# Minibinder design against a RidA family protein

The target is a RidA family protein from Pseudomonadota.

Target sequence: MVRSIYAKGAAKHLNPVPNAAVHRGVLVTSGVLGKDPATGDYAPETAEQIRLAFEQLPAILAEGGAELQDVVKVDLYFADRQDRAMANVHWERLWPDPMQRPARQAHQVDLPGACRFQLVAMAVLG

Starting binder: SSEEEYRRLMEDLEALVAVRKSGESNANTEAERERYIERLRDWPRKNPDYSPEQLERYLRAIRRV

In silico complex, binder last:
Amino acid sequence: MVRSIYAKGAAKHLNPVPNAAVHRGVLVTSGVLGKDPATGDYAPETAEQIRLAFEQLPAILAEGGAELQDVVKVDLYFADRQDRAMANVHWERLWPDPMQRPARQAHQVDLPGACRFQLVAMAVLG
Amino acid sequence: SSEEEYRRLMEDLEALVAVRKSGESNANTEAERERYIERLRDWPRKNPDYSPEQLERYLRAIRRV
Repeated sequence: MVRSIYAKGAAKHLNPVPNAAVHRGVLVTSGVLGKDPATGDYAPETAEQIRLAFEQLPAILAEGGAELQDVVKVDLYFADRQDRAMANVHWERLWPDPMQRPARQAHQVDLPGACRFQLVAMAVLG
Repeated sequence: SSEEEYRRLMEDLEALVAVRKSGESNANTEAERERYIERLRDWPRKNPDYSPEQLERYLRAIRRV
């Protein structure tokens, strides 16, 4: 049976969507948002939204029993893909060893309202 | 804390500088970068009780932007 993950350190979704789901050692996050987890508001600046999304990811992983080293893929979703280099400082902080980095793909998509960025991560647990 | 705020400002500015270095900056990213630069220029006035370490980090940051 799939297990839904709700992390105290991550912003809640408006729709009935958990922060992540896990089944048989596979954990996949929902969209990890550039929202302040305390207020539920999108941060006003794009760089801030990107930082907040990456800051929330470890808490979501931990609640699901995963670590950063378990992540195999991260999808990055931008309102404007010209923003994609903004992810690099956070990416290198979370995965400083270039030989231990997940796969990464950047996408440009229509995002709702004030949302400039979200990420989705997939982890494989031992 | 004021040290945590400074770290966030610098991390966000570093991300924006990375966009400029990538060659993908545009009017929106440059405007965002300028807003961060203005916040950093004003930061010492709002935080006058710097530790020597905080002041040194501030001076290095201003020279890089």

All structures here are computed, and each mutation's effect is inferred from a predicted interface rather than measured.

## 1. Positions 29 and 57

With serine in place of Thr29 and alanine in place of Arg57, predicted affinity increases. Thr29, in helix 2, rests against the target's Met86, while the smaller serine only grazes Met86 and Asp83. The binder's Val19 and Asn26 now reach that aspartate, perhaps because there is more room, though Asn26 stops bonding to the target's Gln82. Position 57, in helix 3, makes no lasting contact. Both mutations carry forward, their separate effects unknown.

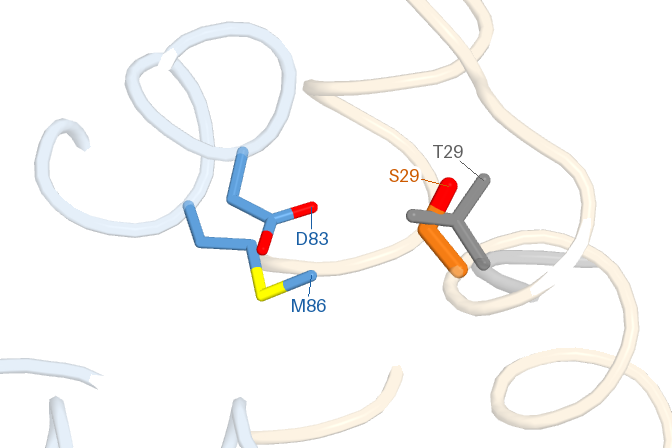
Serine (orange) in place of Thr29 (gray), with the target's Asp83 and Met86 (blue). The close-ups each come from a single predicted structure, whose polar contacts are dashed; the text counts only contacts that most of the models share.

## 2. Positions 26 and 54

Aspartate in place of Asn26 and methionine in place of Gln54 render the modelled binder far less sticky toward the target, with no reliable pose. Asn26, in a loop, hydrogen-bonds to the target's Asp80 and Asp83. Aspartate would swap a hydrogen-bond donor for a repelling charge, making it a likelier cause than position 54, which is off the interface.

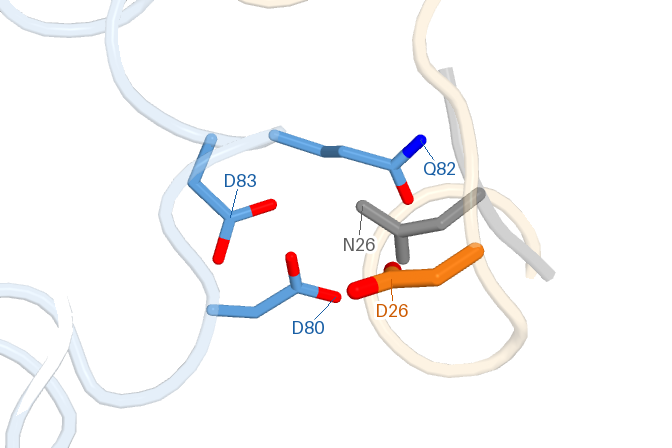
Aspartate in place of Asn26, overlaid on the earlier pose beside the target's Asp80, Gln82 and Asp83.

## 3. Positions 27, 36, 61 and 64

All told, the variant with proline in place of Ala27, threonine in place of Tyr36, and lysines in place of Ala61 and Arg64 is predicted to bind about the same. Only Tyr36, in helix 2, touches the target, lying against Glu45. Threonine loses that contact, while the binder's Arg39 gains a possibly compensating salt bridge to the target's Glu48. The running best stands.

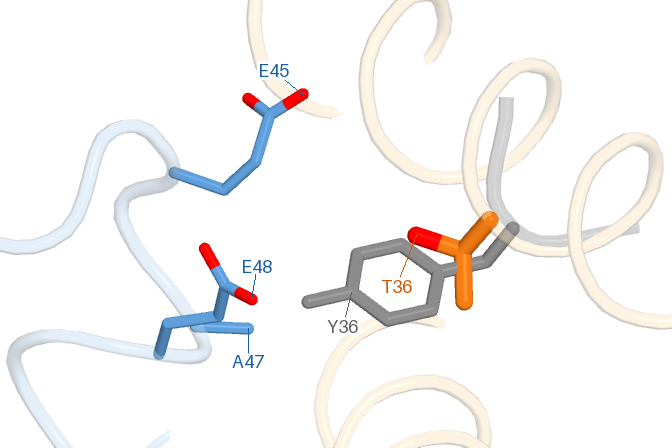
Threonine in place of Tyr36, with the target's Glu45, Ala47 and Glu48.

## 4. Position 28

When introduced into this binder, arginine in place of Asn28 improves predicted binding. The asparagine, in helix 2, only brushes the target's Arg116. Arginine's long, positive side chain forms salt bridges with the target's Asp80 and Asp83, which apparently outweigh the like charge of Arg116 nearby. Arg28 joins the running best.

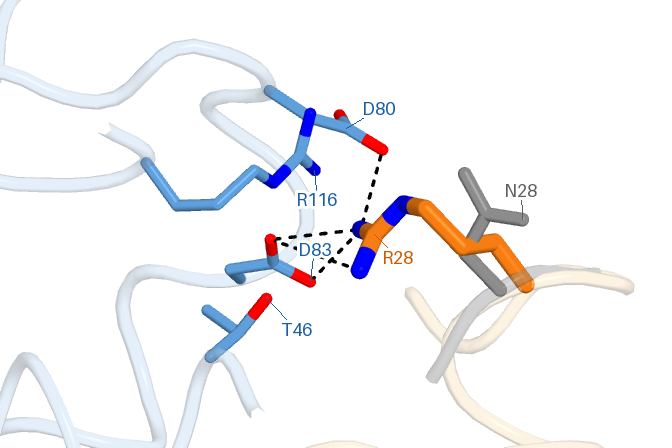
Arginine in place of Asn28, with the target's Asp80, Asp83 and Arg116.

## 5. Positions 24, 28, 38 and 49

In terms of predicted binding, putting glutamines in place of Glu24 and Glu38 and asparagines in place of Arg28 and Asp49 is a setback from the running best. Asn28 manages a hydrogen bond to the target's Asp83 where arginine makes two salt bridges. Gln24, in the loop, loses the salt bridge to the target's Arg84 and settles against Ala85. Both losses may contribute, since positions 38 and 49 have no regular contacts.

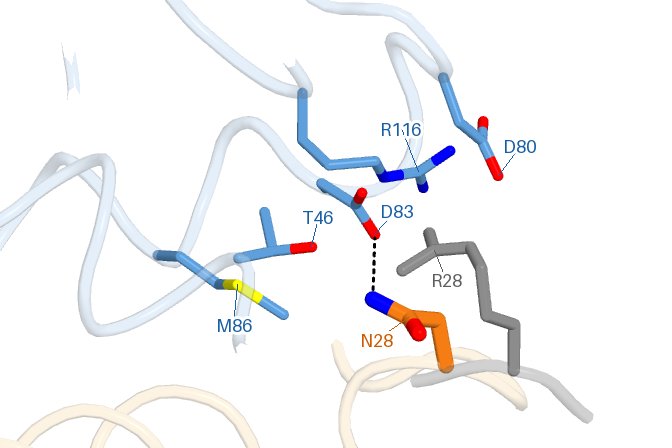
Asparagine in place of Arg28, with the target's Asp80, Asp83 and Arg116.

## 6. Position 35

The short version for histidine in place of Arg35: likely worse binding, by prediction. Arg35, in helix 2, forms a salt bridge with the target's Glu45. Histidine is shorter and mostly uncharged and hardly reaches it, suggesting that this site needs length and positive charge.

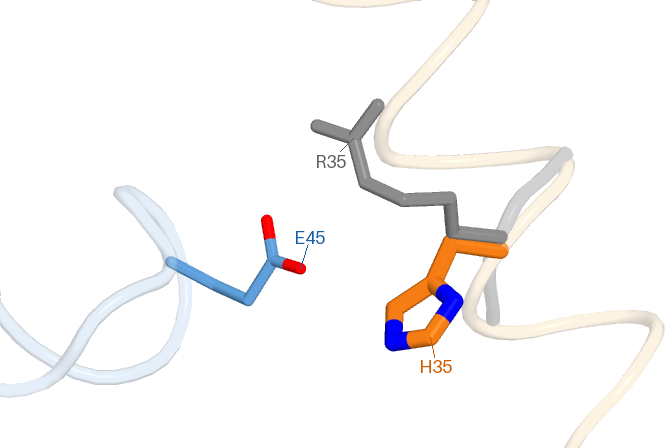
Histidine in place of Arg35, with the target's Glu45.

## 7. Position 54

With glutamate in place of Gln54, predicted affinity holds. Neither side chain at this helix 3 position engages the target, so the added charge presumably goes unfelt. The mutation is not kept.

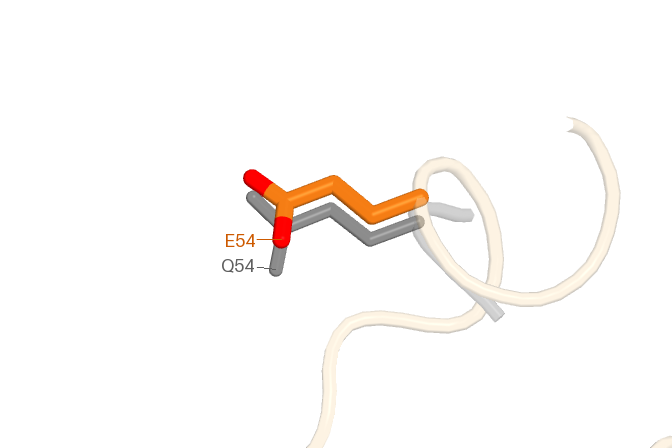
Glutamate in place of Gln54, with no target residue near enough to draw.

## 8. Positions 22, 28, 33 and 36

Alanine in place of Ser22, asparagine in place of Arg28, methionine in place of Arg33 and phenylalanine in place of Tyr36 render the modelled binder less sticky. Phe36 lies against the target's Glu45 and Glu48, Ala22 loses a faint touch on the target's Ala85, and position 33 stays clear. The probable main cost is at position 28, where both salt bridges give way to glancing contacts.

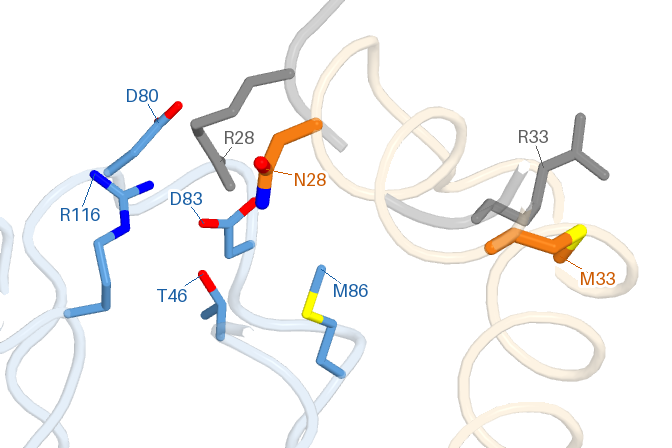
Asparagine in place of Arg28 and methionine in place of Arg33, with target residues including Asp80, Asp83 and Arg116.

## 9. Positions 11 and 15

Overall, the variant with glycine in place of Glu11 and serine in place of Ala15 is predicted to bind more weakly. Both sit in helix 1. Glycine gives up a salt bridge to the target's Arg93 and packing against Val89 and His90, and may loosen the helix. Ser15 still meets the target's Met86, so position 11 is the stronger suspect.

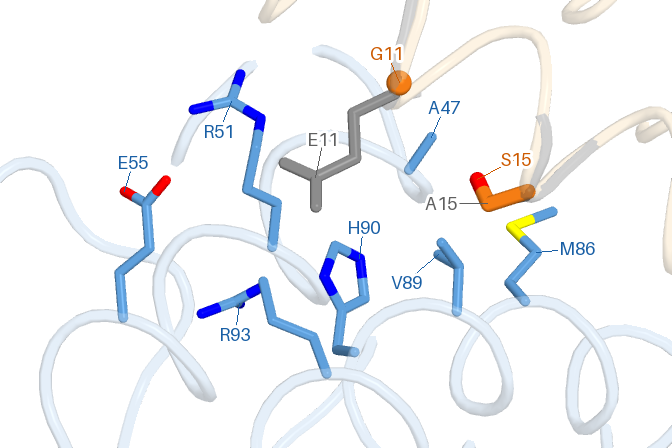
Glycine in place of Glu11 and serine in place of Ala15, with the target's Met86, Val89, His90 and Arg93.

## 10. Positions 8, 14, 32 and 35

Introduced together, tyrosine in place of Arg8, serine in place of Glu14, lysine in place of Glu32 and glutamate in place of Arg35 severely impair predicted binding, leaving no dependable pose. In the running best, Arg8 and Glu14 lean on the target's Arg51 and Val89, and Glu32 hydrogen-bonds to the target backbone at Thr46 and Ala47. Lysine cannot accept those bonds, and Glu35 would repel the target's Glu45. Blame cannot be divided among the four.

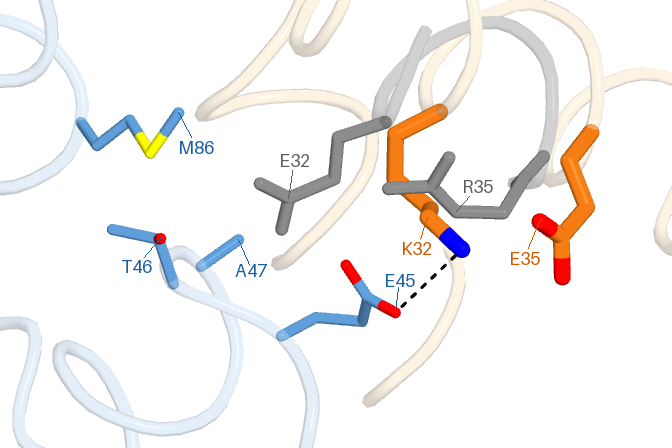
Lysine in place of Glu32 and glutamate in place of Arg35, with the target's Glu45, Thr46 and Ala47.

## 11. Positions 28 and 54

For predicted binding, asparagine in place of Arg28 with glutamate in place of Gln54 is a step backward. Asn28 merely skims the target's Arg116, without salt bridges to Asp80 and Asp83. Since Glu54 alone makes no difference in step 7, the loss points to the missing arginine.

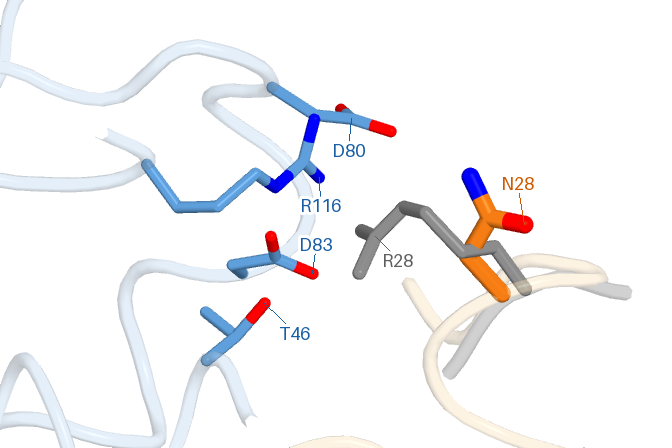
Asparagine in place of Arg28, with the target's Thr46, Asp80, Asp83 and Arg116.

## 12. Positions 33, 36, 43 and 64

The short version for phenylalanines in place of Arg33 and Trp43, glutamine in place of Tyr36 and lysine in place of Arg64: better binding is expected. None of the new side chains holds a target contact. Tyr36's contact with the target's Glu45 goes, and the binder's Arg39 forms a salt bridge there, while the binder's Arg7 pairs with the target's Glu55. The gain seems indirect, and removing tyrosine brings none in step 3, so no single mutation earns the credit. All four carry forward.

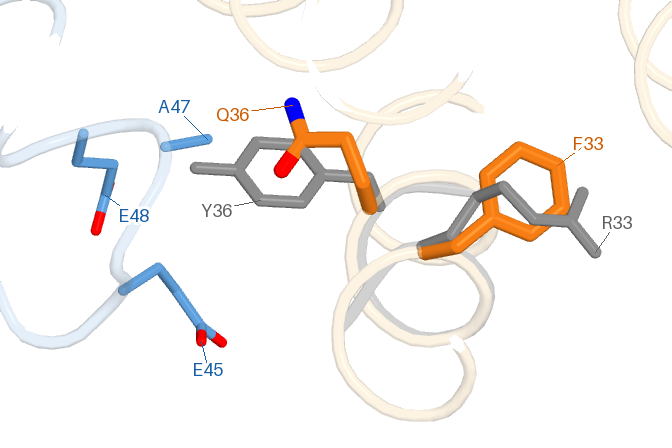
Glutamine in place of Tyr36 and phenylalanine in place of Arg33, with the target's Glu45, Ala47 and Glu48.

## 13. Positions 14, 15, 18 and 28

As a result of isoleucine in place of Glu14, glycine in place of Ala15, arginine in place of Ala18 and threonine in place of Arg28, predicted affinity falls sharply. No pose is trustworthy. The three original helix 1 residues meet the target's Val89, Met86 and Ala85, respectively. Glycine would remove packing, arginine could crowd Ala85, and threonine cannot replace Arg28's salt bridges.

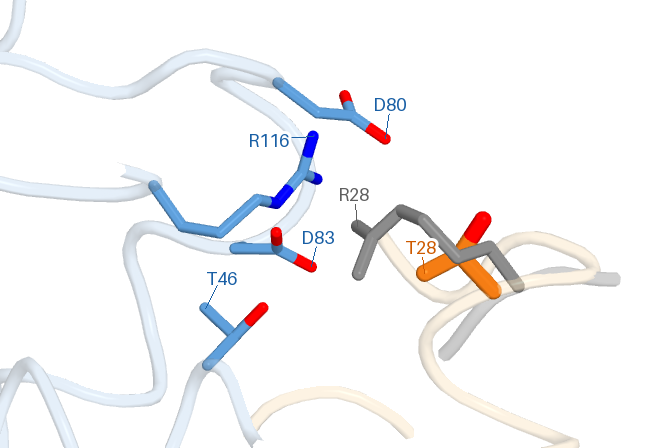
Threonine in place of Arg28, overlaid on the earlier pose beside the target's Asp80, Asp83 and Arg116.

## 14. Positions 26, 28, 32 and 35

Tyrosine in place of Asn26, glutamine in place of Arg28, lysine in place of Glu32 and asparagine in place of Arg35 make the modelled binder much less sticky, with its placement unresolved. The original residues bond to the target's Asp80, Gln82, Asp83 and the Glu45–Ala47 stretch. Disturbing both polar patches at once probably leaves too little to anchor the loop and helix 2.

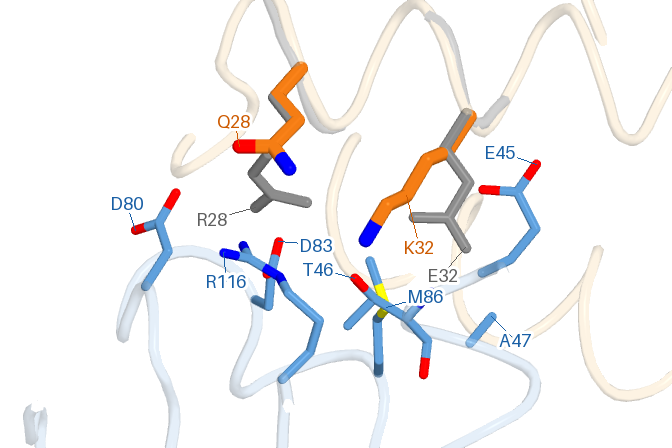
Glutamine in place of Arg28 and lysine in place of Glu32, overlaid on the earlier pose beside the target's Thr46, Ala47, Asp80 and Asp83.

## 15. Positions 8, 14, 16 and 28

All told, the variant with methionine in place of Arg8, arginine in place of Glu14, isoleucine in place of Leu16 and lysine in place of Arg28 is predicted to bind far more weakly, without a credible pose. Leu16, in helix 1, nestles against the target's Ala47 and Met86, where isoleucine's branching may fit poorly. Lysine keeps Arg28's charge but may not span both target aspartates. Positions 8 and 14 also touch the target, so the cause remains open.

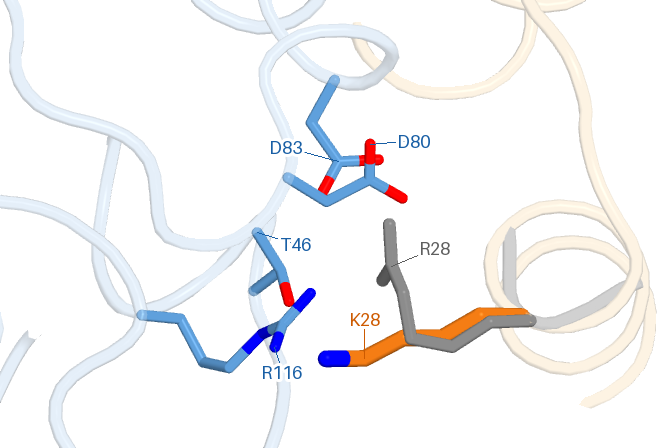
Lysine in place of Arg28, overlaid on the earlier pose beside the target's Asp80, Asp83 and Arg116.

## 16. Position 32, arginine

Introduced alone, arginine in place of Glu32 greatly impairs predicted binding, and no convincing pose remains. The target's Thr46 and Ala47 begin a helix, where exposed backbone NH groups suit a carboxylate. Arginine cannot accept their hydrogen bonds, which appears to matter more than any attraction to the target's Glu45. This may also explain part of the losses with lysine in steps 10 and 14.

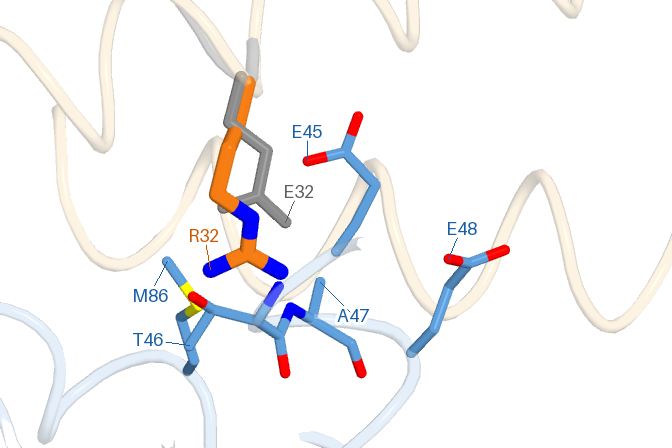
Arginine in place of Glu32, overlaid on the earlier pose beside the target's Glu45, Thr46 and Ala47.

## 17. Position 32, glutamine

In predicted binding, glutamine in place of Glu32 falls behind the running best. It makes a hydrogen bond to the target's Thr46 but loses the paired backbone bonds and the packing. The loss is milder than with arginine, suggesting that a neutral acceptor only partly substitutes for the charged one.

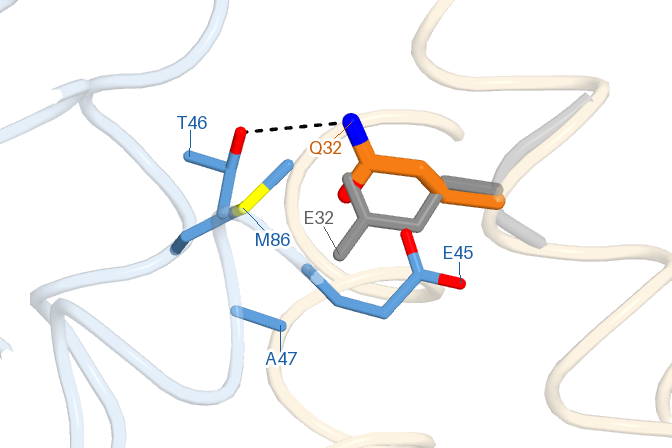
Glutamine in place of Glu32, with the target's Glu45, Thr46 and Ala47.

## 18. Position 15

The short version for glutamine in place of Ala15: much worse binding is predicted, with no settled pose. Alanine's methyl group sits against the target's Met86. Serine preserves that contact in step 9, so glutamine is probably too large for the space.

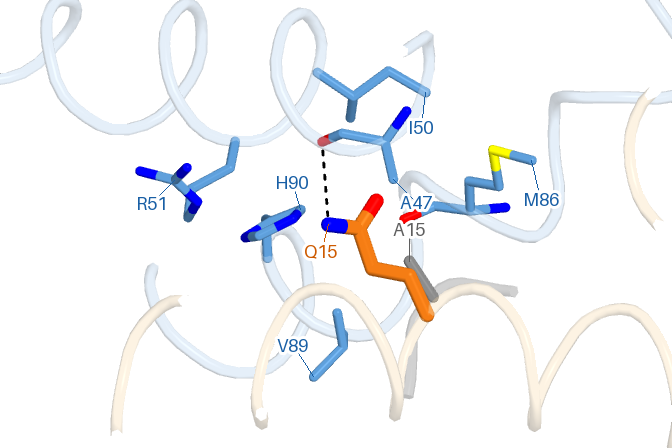
Glutamine in place of Ala15, overlaid on the earlier pose beside the target's Met86, Val89 and His90.

## Final design

The best design comes from step 12 and combines the mutations of steps 1, 4 and 12. Its interface is confidently modelled, and its predicted binding is far better than the starting binder's.

Final binder: SSEEEYRRLMEDLEALVAVRKSGESNARSEAEFERQIERLRDFPRKNPDYSPEQLEAYLRAIRKV

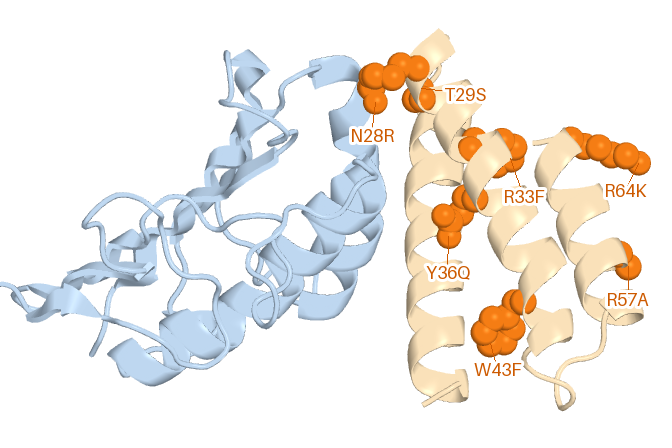
The final complex, with the target pale blue, the binder pale orange and side chains that differ from the start as orange spheres.

## What this target wants

The predictions favor a compact nonpolar patch on helix 1, with Ala15, Leu16, Ala18 and Val19 covering the target's Ala47, Ala85 and Met86. Position 15 appears to need a small side chain.

Around that patch, the best-supported preferences are glutamate at 32 for the target backbone at Thr46 and Ala47, arginine at 28 for the target's Asp80 and Asp83, and arginine at 35 for the target's Glu45. Grouped mutations also suggest keeping Asn26 as a hydrogen-bond donor, and Glu11 and Glu24 opposite the target's Arg93 and Arg84. The binder's Arg7, Asp12 and Arg39 add salt bridges to the target's Glu55, Arg51 and Glu45, but are untested.

The predictions argue against bulk at 15, positive or neutral replacements at 32, shorter or uncharged residues at 28 and 35, and probably an acid at 26. A like charge nearby is not reason enough to mutate a residue: Arg28 and Glu32 each have one, and both are favored.